Researcher: The target is protein GrpE from a Candidatus Dojkabacteria bacterium.

Target sequence: MSKDRQPKADKNQTNPNEEINQSEISELDQVKQELENEKERRLRVMADFENFKKRIEGEKAMFGAMANMGLIQEILEINDDLQLALDDSDLDLDRAKSSITTAQEKLKATVRNAGIDAIEIKVGDDFDSNTMEAIQAVPDEKNAGKVIAVISSAYKYADKDGILKAAKVIVGK

Starting minibinder: MRRRRRPSIDSLSPPAWARLRRLYAEVEESGNQRIMQLFARAMYRFLNSDDPDGEEVLLRAMDALERLARELRRR

Computed backbone of the complex, before any changes:
């Protein structure tokens, strides 16, 4: 082992070897500290992320209940509006039609807000087994393969492919 | 006959997770029943999505909810 007392620098003020060595050691210590700080931050962020993810997964049933509650509340409001019309002692046909129309518009909006789009099907459309179920076929050569009556509407999910409910139609044959 | 379900929650990017966490806190702080119900609807669809588009649906919902929350926020 060479001498323990490392000679002071060749010059006592700034030994180039000592200054370079201390500067290199200080830079390495700073980089090591920064690395440890980043590892700690990353671990904390990952733990917070996993905790939040578990919370969200655990709240899935609550989100379902809240989503349904909002839909139910809108439906109940529509029912209350219809009840007010039924309780109106001055109700006539024009007011009744207006109340029914308003309630129907609210119901359509409620269904759309729930993520369900109506599929528009009209008399004269070609039959399409992807969106329609023919519940009856009647002799009508002029309208063979075409919708001649719409019994009930079709509906789809707004945010993906797939039919919630096929229309029920009468077709010509 | 759906495909084998994959957790859609794993498909969300870290920045989207951070955004969702902030939005969730804002929705809770708002106390606004309409905003809370809309948020719950979006989350329920996202968590039940077997479809890779579930993230896109959530991101669009977050855009709308953030705008609405800012309009209703009282500071």
């Amino acid at each position: 082992m060479s001498k323990d007392r490392q000679p002071k620098a060749d010059k006592n003020q700034t030994n180039p070897n000592e200054e370079i060595n201390q500067s290199e050691i200080s830079e390495l210590d700073q980089v090591k500290q920064e690395l440890e700080n980043e590892k700690e931050r990353r671990l904390r962020v990952m733990a917070d992320f996993e905790n939040f993810k578990k919370r969200i997964e655990g709240e899935k049933a609550m989100f379902g209940a809240m989503a349904n509650m909002g839909l139910i509340q809108e439906i109940l409001e529509i029912n209350d509006d219809l009840q007010l019309a039924l309780d109106d002692s001055d109700l006539d046909l024009d007011r009744a039609k207006s109340s029914i129309t308003t309630a129907q518009e609210k119901l359509k909006a409620t269904v759309r807000n729930a993520g369900i789009d109506a599929i528009e099907i009209k008399v004269g459309d070609d039959f399409d087994s992807n969106t329609m179920e023919a519940i009856q076929a009647v002799p009508d050569e002029k309208n063979a393969g075409k919708v001649i009556a719409v019994i009930s509407s079709a509906y789809k999910y707004a945010d993906k492919d797939g039919i919630l409910k096929a229309a029920k139609v009468i077709v010509g044959k | 006959m759906r495909r084998r379900r994959r957790p859609s929650i794993d498909s969300l990017s870290p920045p989207a997770w951070a955004r969702l966490r902030r939005l969730y806190a804002e929705v809770e702080e708002s106390g606004n029943q309409r905003i809370m119900q809309l948020f719950a609807r979006a989350m329920y669809r996202f968590l039940n999505s077997d479809d890779p588009d579930g993230e896109e649906v959530l991101l669009r919902a977050m855009d709308a909810l953030e705008r609405l929350a800012r309009e209703l926020r009282r500071r």

Every structure and binding outcome here is a computed prediction, untested by experiment.

Is mutating the binder's aspartate 50 to threonine predicted to be good or bad for binding?

Modeller: Good. Neither side chain at this loop position keeps a steady hold on the target, although binder Leu47 gains contact with target Glu57. Removing a negative charge may help indirectly. This mutant becomes the parent, the design we build on.

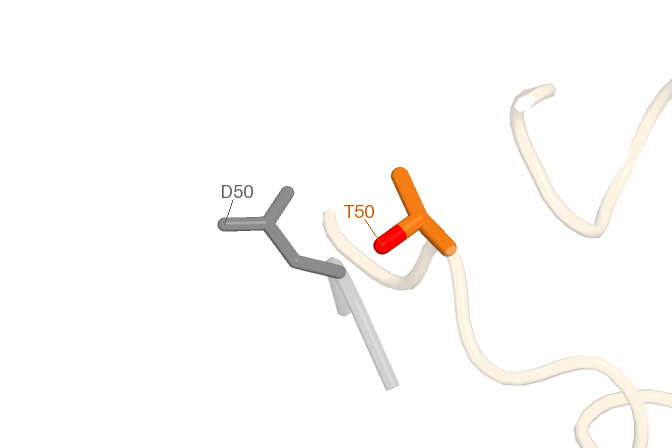
Aspartate 50 to threonine, with the old side chain gray and the new one orange; target residues, blue in these close-ups, are too distant to appear. Here and below, any dashes link polar atoms that lie close in one sampled model; some don't hold up in repeat predictions, and the text doesn't count them.

Researcher: In the model, does arginine 3 to proline tighten or loosen the complex?

Modeller: Neither. Both residues sit in the binder's opening loop without lasting target contact. Binder Met43 and Leu47 lose contact with target Ile56 and Glu57, respectively, at no evident cost. The parent stays.

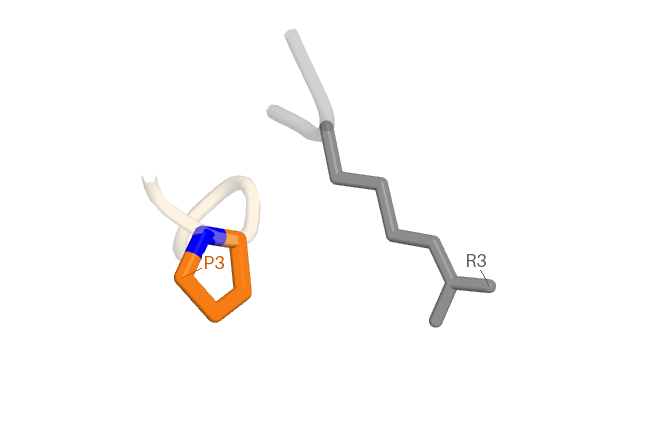
Arginine 3 to proline, with the old binder overlaid on the new pose and no target residue nearby.

Researcher: Should we expect leucine 20 to phenylalanine to strengthen or weaken the complex?

Modeller: To weaken it greatly, so it is dropped. Leu20, in the binder's first helix, rests against target Phe52, whereas the mutant cannot be placed reliably on the target. A rigid, larger ring probably crowds a space that fits leucine.

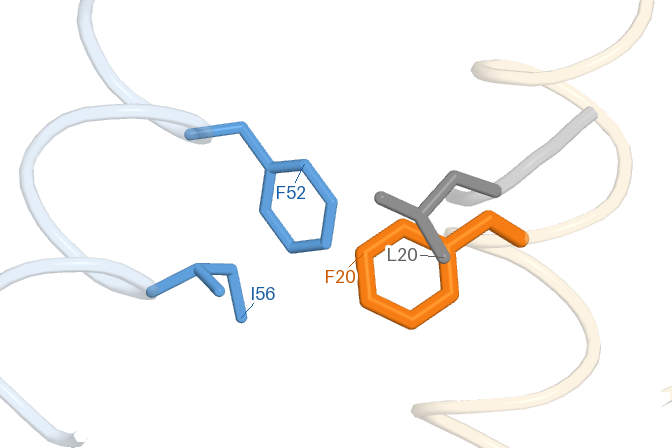
Leucine 20 to phenylalanine, beside target Phe52 and Ile56.

Researcher: Does asparagine 48 to arginine impair predicted binding?

Modeller: Yes, severely. Asn48, in the binder's second helix, hydrogen-bonds to target Lys60. The mutant has no convincing bound arrangement, plausibly because arginine replaces a hydrogen-bond acceptor with a positive charge facing that lysine. Asparagine stays.

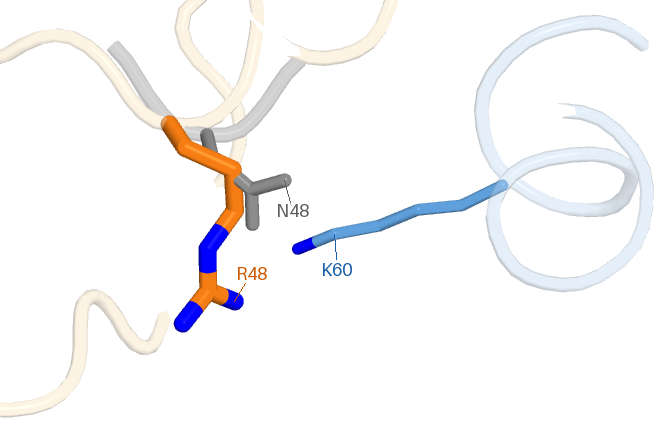
Asparagine 48 to arginine, overlaid on the earlier pose near target Lys60.

Researcher: Are arginine 21 to lysine and valine 57 to arginine, together, likely to harm binding?

Modeller: No, the prediction is a large benefit, and both carry forward. In the first helix, Lys21 lies against target Phe52 as arginine did. In the third, Val57 had no stable contact, but Arg57 forms a salt bridge with target Asp159 and a hydrogen bond to the backbone of Ala158. Binder Arg5, Arg34 and Arg45 also gain contacts with target Asp161, Glu74 and Asn113, respectively. Charge pairing with the acidic target loop is a plausible reason, but the two mutations' contributions cannot be separated.

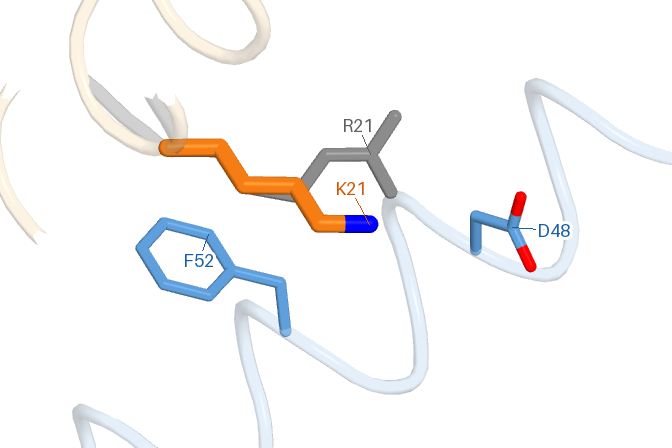
Arginine 21 to lysine, with the old binder overlaid on the new pose beside target Asp48 and Phe52.

Researcher: Is tryptophan 17 to glutamine with aspartate 51 to serine good or bad for modelled binding?

Modeller: Neither, so the parent stands. Trp17, in the first helix, covers target Phe49, Phe52 and Lys53, while glutamine only grazes the phenylalanines. In the loop, Ser51 keeps aspartate's contact and backbone hydrogen bond with target Asp159. The mutations could each be neutral, or could cancel out.

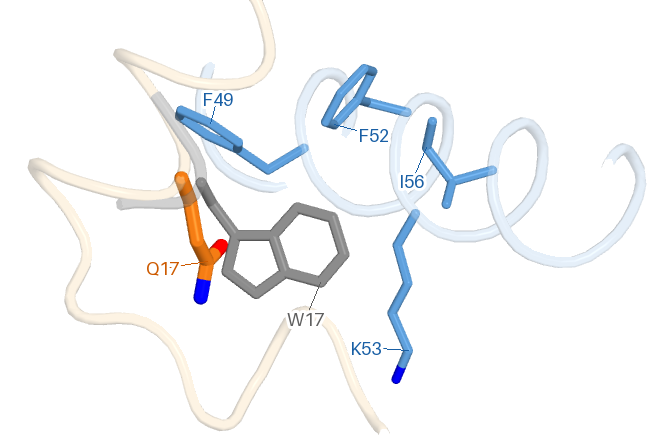
Tryptophan 17 to glutamine, near target Phe49, Phe52, Lys53 and Ile56.

Researcher: Does isoleucine 9 to valine tighten or loosen the computed complex?

Modeller: It loosens it. Ile9, in the opening loop, lies against target Lys53 and Glu57, and the shorter valine reaches only Lys53. Binder Arg34 also loses its packing against target Glu74, so the cost may not be purely local. Isoleucine stays.

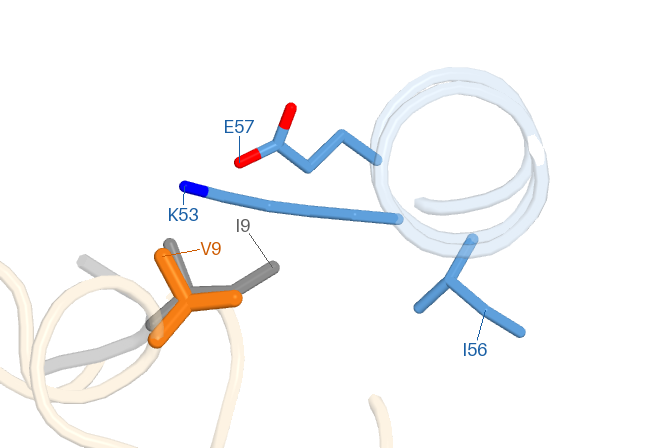
Isoleucine 9 to valine, near target Lys53, Ile56 and Glu57.

Researcher: Is arginine 6 to glutamate predicted to strengthen or weaken the complex?

Modeller: To do neither, and it is set aside. This loop position has no persistent target contact with either charge. Neighbouring binder Arg5 loses its salt bridge to target Asp161, which suggests that pair is dispensable.

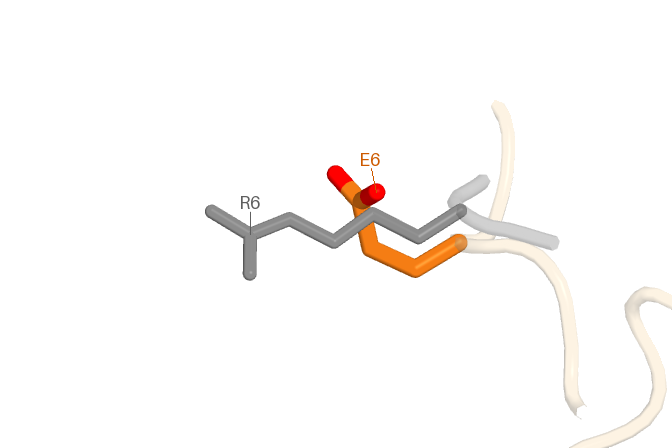
Arginine 6 to glutamate, with no target residue close enough to show.

Researcher: Does tyrosine 44 to glycine impair binding in the model?

Modeller: Yes, drastically. Tyr44, in the second helix, spreads over target Lys60, Phe63 and Gly64, and the mutant has no dependable docked structure. Glycine removes the whole ring and may also destabilize the helix. We keep tyrosine.

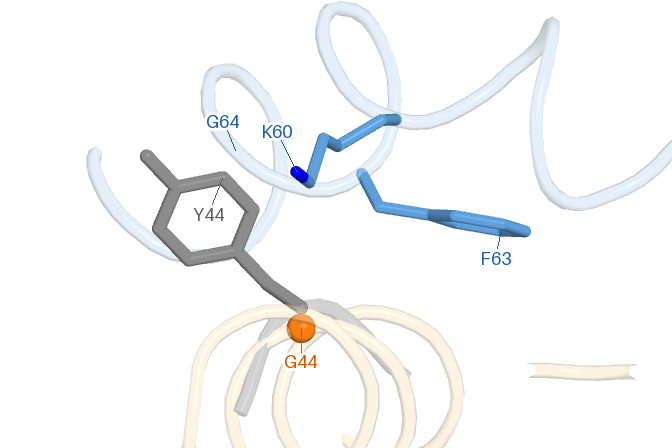
Tyrosine 44 to glycine, overlaid on the earlier pose by target Lys60, Phe63 and Gly64.

Researcher: Is aspartate 51 to serine, alone, likely to harm binding?

Modeller: No, it is predicted to help, and becomes the parent. The contact and backbone hydrogen bond with target Asp159 persist, so the gain may come from removing a negative charge beside that aspartate. It also suggests that replacing binder Trp17 cancelled this benefit in the earlier pair.

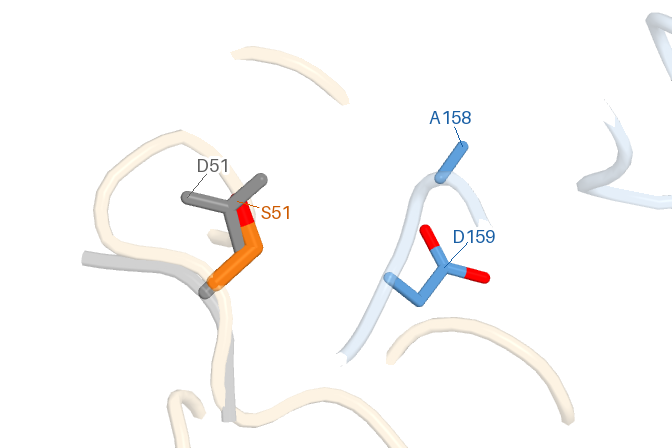
Aspartate 51 to serine, beside target Ala158 and Asp159.

Researcher: Is proline 15 to glutamate good or bad for predicted binding?

Modeller: Very bad, so proline stays. The mutant's placement on the target becomes uncertain, yet Pro15 has no steady target contact to explain that. It might help shape the start of the binder's first helix.

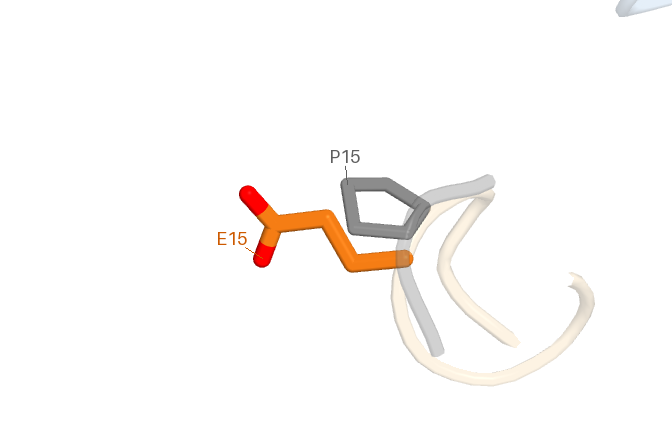
Proline 15 to glutamate, overlaid on the earlier pose with no target residue nearby.

Researcher: Does arginine 41 to asparagine tighten or loosen the modelled complex?

Modeller: Neither, and the parent is retained. Both second-helix residues touch target Ala67. Asparagine trades the salt bridge with target Glu74 for a hydrogen bond to the backbone of Asn113, which may compensate.

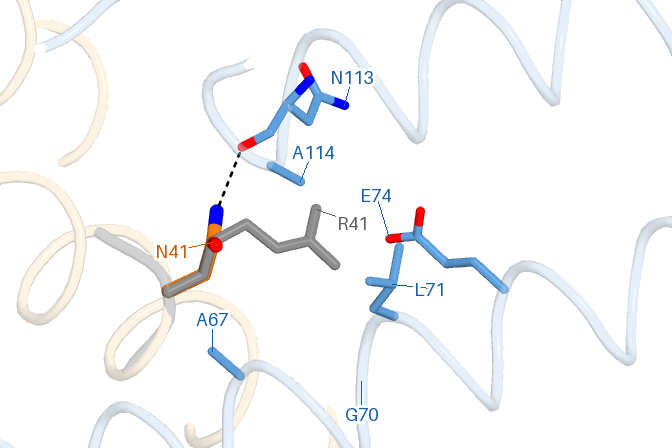
Arginine 41 to asparagine, with target residues including Ala67, Glu74 and Asn113.

Researcher: Would you expect alanine 18 to leucine to strengthen or weaken the complex?

Modeller: Neither. This first-helix position makes no sustained target contact before or after, so the added hydrophobic bulk seems to have nothing to grip. Alanine stays.

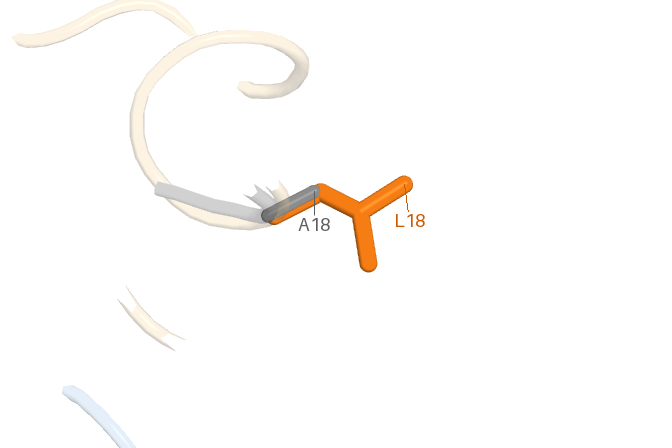
Alanine 18 to leucine, with no target residue in range.

Researcher: Does isoleucine 9 to arginine impair computed binding?

Modeller: No, it is left intact, though the parent stays. Packing against target Lys53 and Glu57 gives way to a salt bridge with Glu57, while binder Asp10 loses its bridge to Lys53. The changes apparently balance.

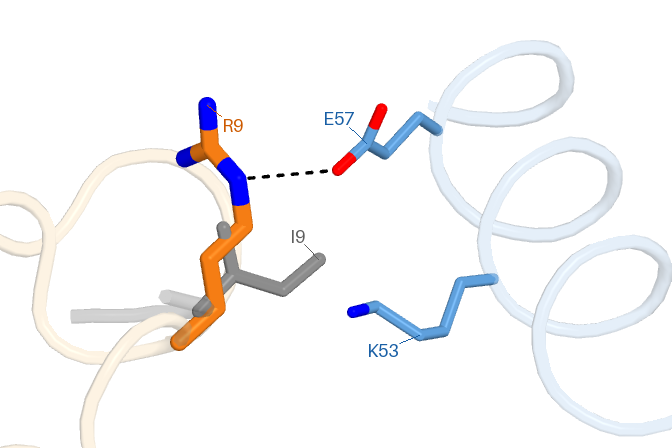
Isoleucine 9 to arginine, beside target Lys53 and Glu57.

Researcher: Is isoleucine 9 to valine likely to be harmful now that the parent has Ser51?

Modeller: No, here it is predicted to be neutral, and it is not adopted. Valine only brushes target Lys53 and Glu57, so the contacts don't explain why the earlier penalty disappears. The preference for isoleucine looks dependent on context.

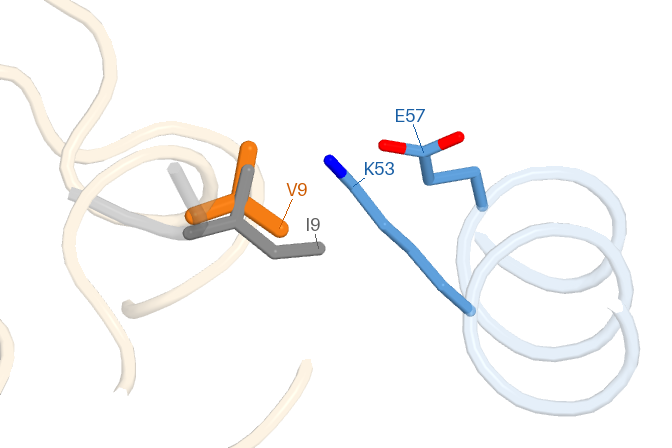
Isoleucine 9 to valine in the Ser51 parent, near target Lys53 and Glu57.

Researcher: Is arginine 34 to glutamine good or bad for binding in the model?

Modeller: Very bad. Arg34, in the second helix, lies against target Glu74 and forms a salt bridge with it. With neutral glutamine, no trustworthy complex emerges. This charge pair seems to matter more than the one binder Arg41 makes with the same glutamate. Arginine stays.

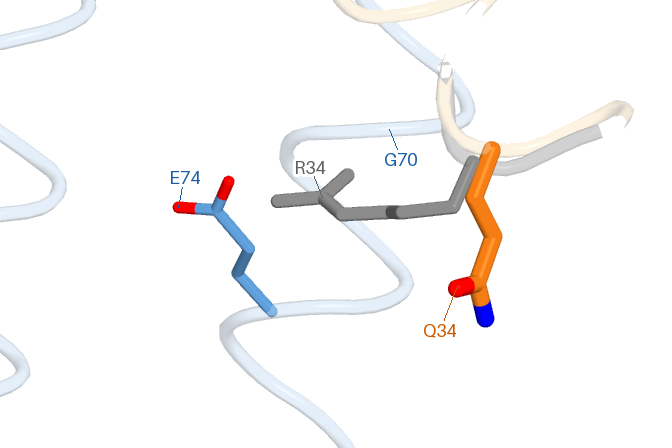
Arginine 34 to glutamine, overlaid on the earlier pose near target Gly70 and Glu74.

Researcher: Do arginine 3 to proline and glutamine 33 to methionine together tighten or loosen the predicted complex?

Modeller: Neither, so neither is kept. Position 3 again stays clear of steady contact. In the second helix, Gln33 skims target Gln73 and methionine skims target Met66, probably too lightly to matter.

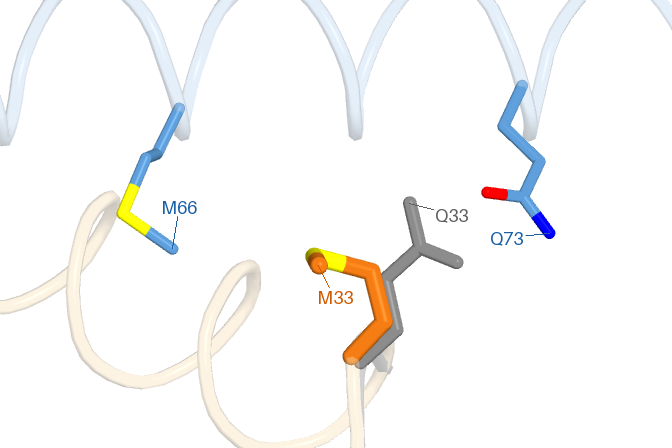
Glutamine 33 to methionine, near target Met66 and Gln73.

Researcher: Are alanine 18 to leucine and methionine 36 to glutamine expected to strengthen or weaken the complex?

Modeller: To do neither, leaving the parent in place. Leu18 again finds no stable partner. Met36, in the second helix, nestles against target Met66, which glutamine hardly reaches, so that hydrophobic contact appears expendable in this pairing.

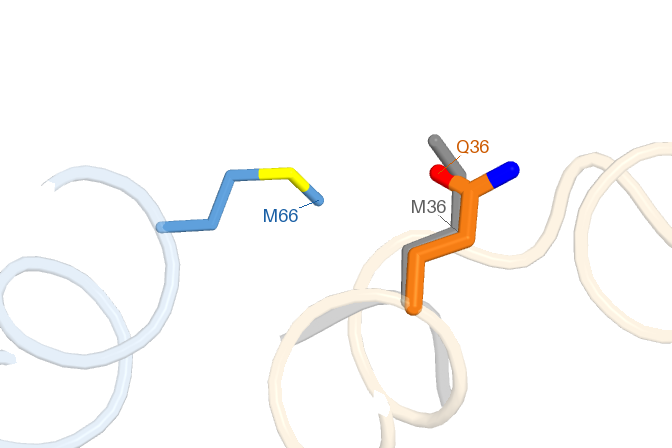
Methionine 36 to glutamine, beside target Met66.

Researcher: Which design comes out best overall?

Modeller: The one carrying Lys21, Thr50, Ser51 and Arg57. It has a confident modelled interface and far better predicted binding than the start.

Final sequence: MRRRRRPSIDSLSPPAWARLKRLYAEVEESGNQRIMQLFARAMYRFLNSTSPDGEERLLRAMDALERLARELRRR

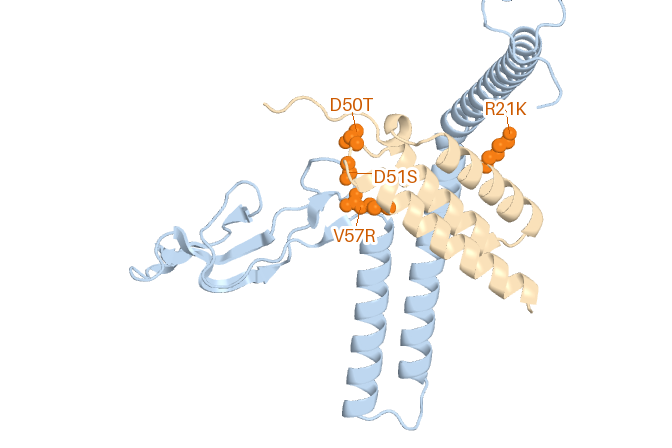
The final complex, with the target pale blue, the binder pale orange and the changed side chains as orange spheres.

Researcher: What does this target want from a binder?

Modeller: The predictions favor well-fitted nonpolar side chains along its helical face. Binder Trp17, Leu20 and Tyr24 gather around target Phe52, while Phe39, Ala40, Met43, Tyr44 and Leu47 surround target Phe63. The mutants support a large ring at 44, leucine rather than phenylalanine at 20 and, indirectly, tryptophan at 17. The others in those clusters were never varied.

Around that core, the predictions favor complementary polar groups: binder Arg34 against target Glu74, and Asn48 accepting a hydrogen bond from target Lys60. Near target Asp159, they favor neutral threonine and serine at binder positions 50 and 51, and probably arginine at 57, though that arrived together with Lys21.

Binder positions 3, 6, 18, 33, 36 and 41 tolerate the changes tried, and position 9 does so in some settings. The predictions argue against acidic residues beside target Asp159, a positive charge facing target Lys60, and replacing binder Pro15 with glutamate, even though that proline makes no lasting contact.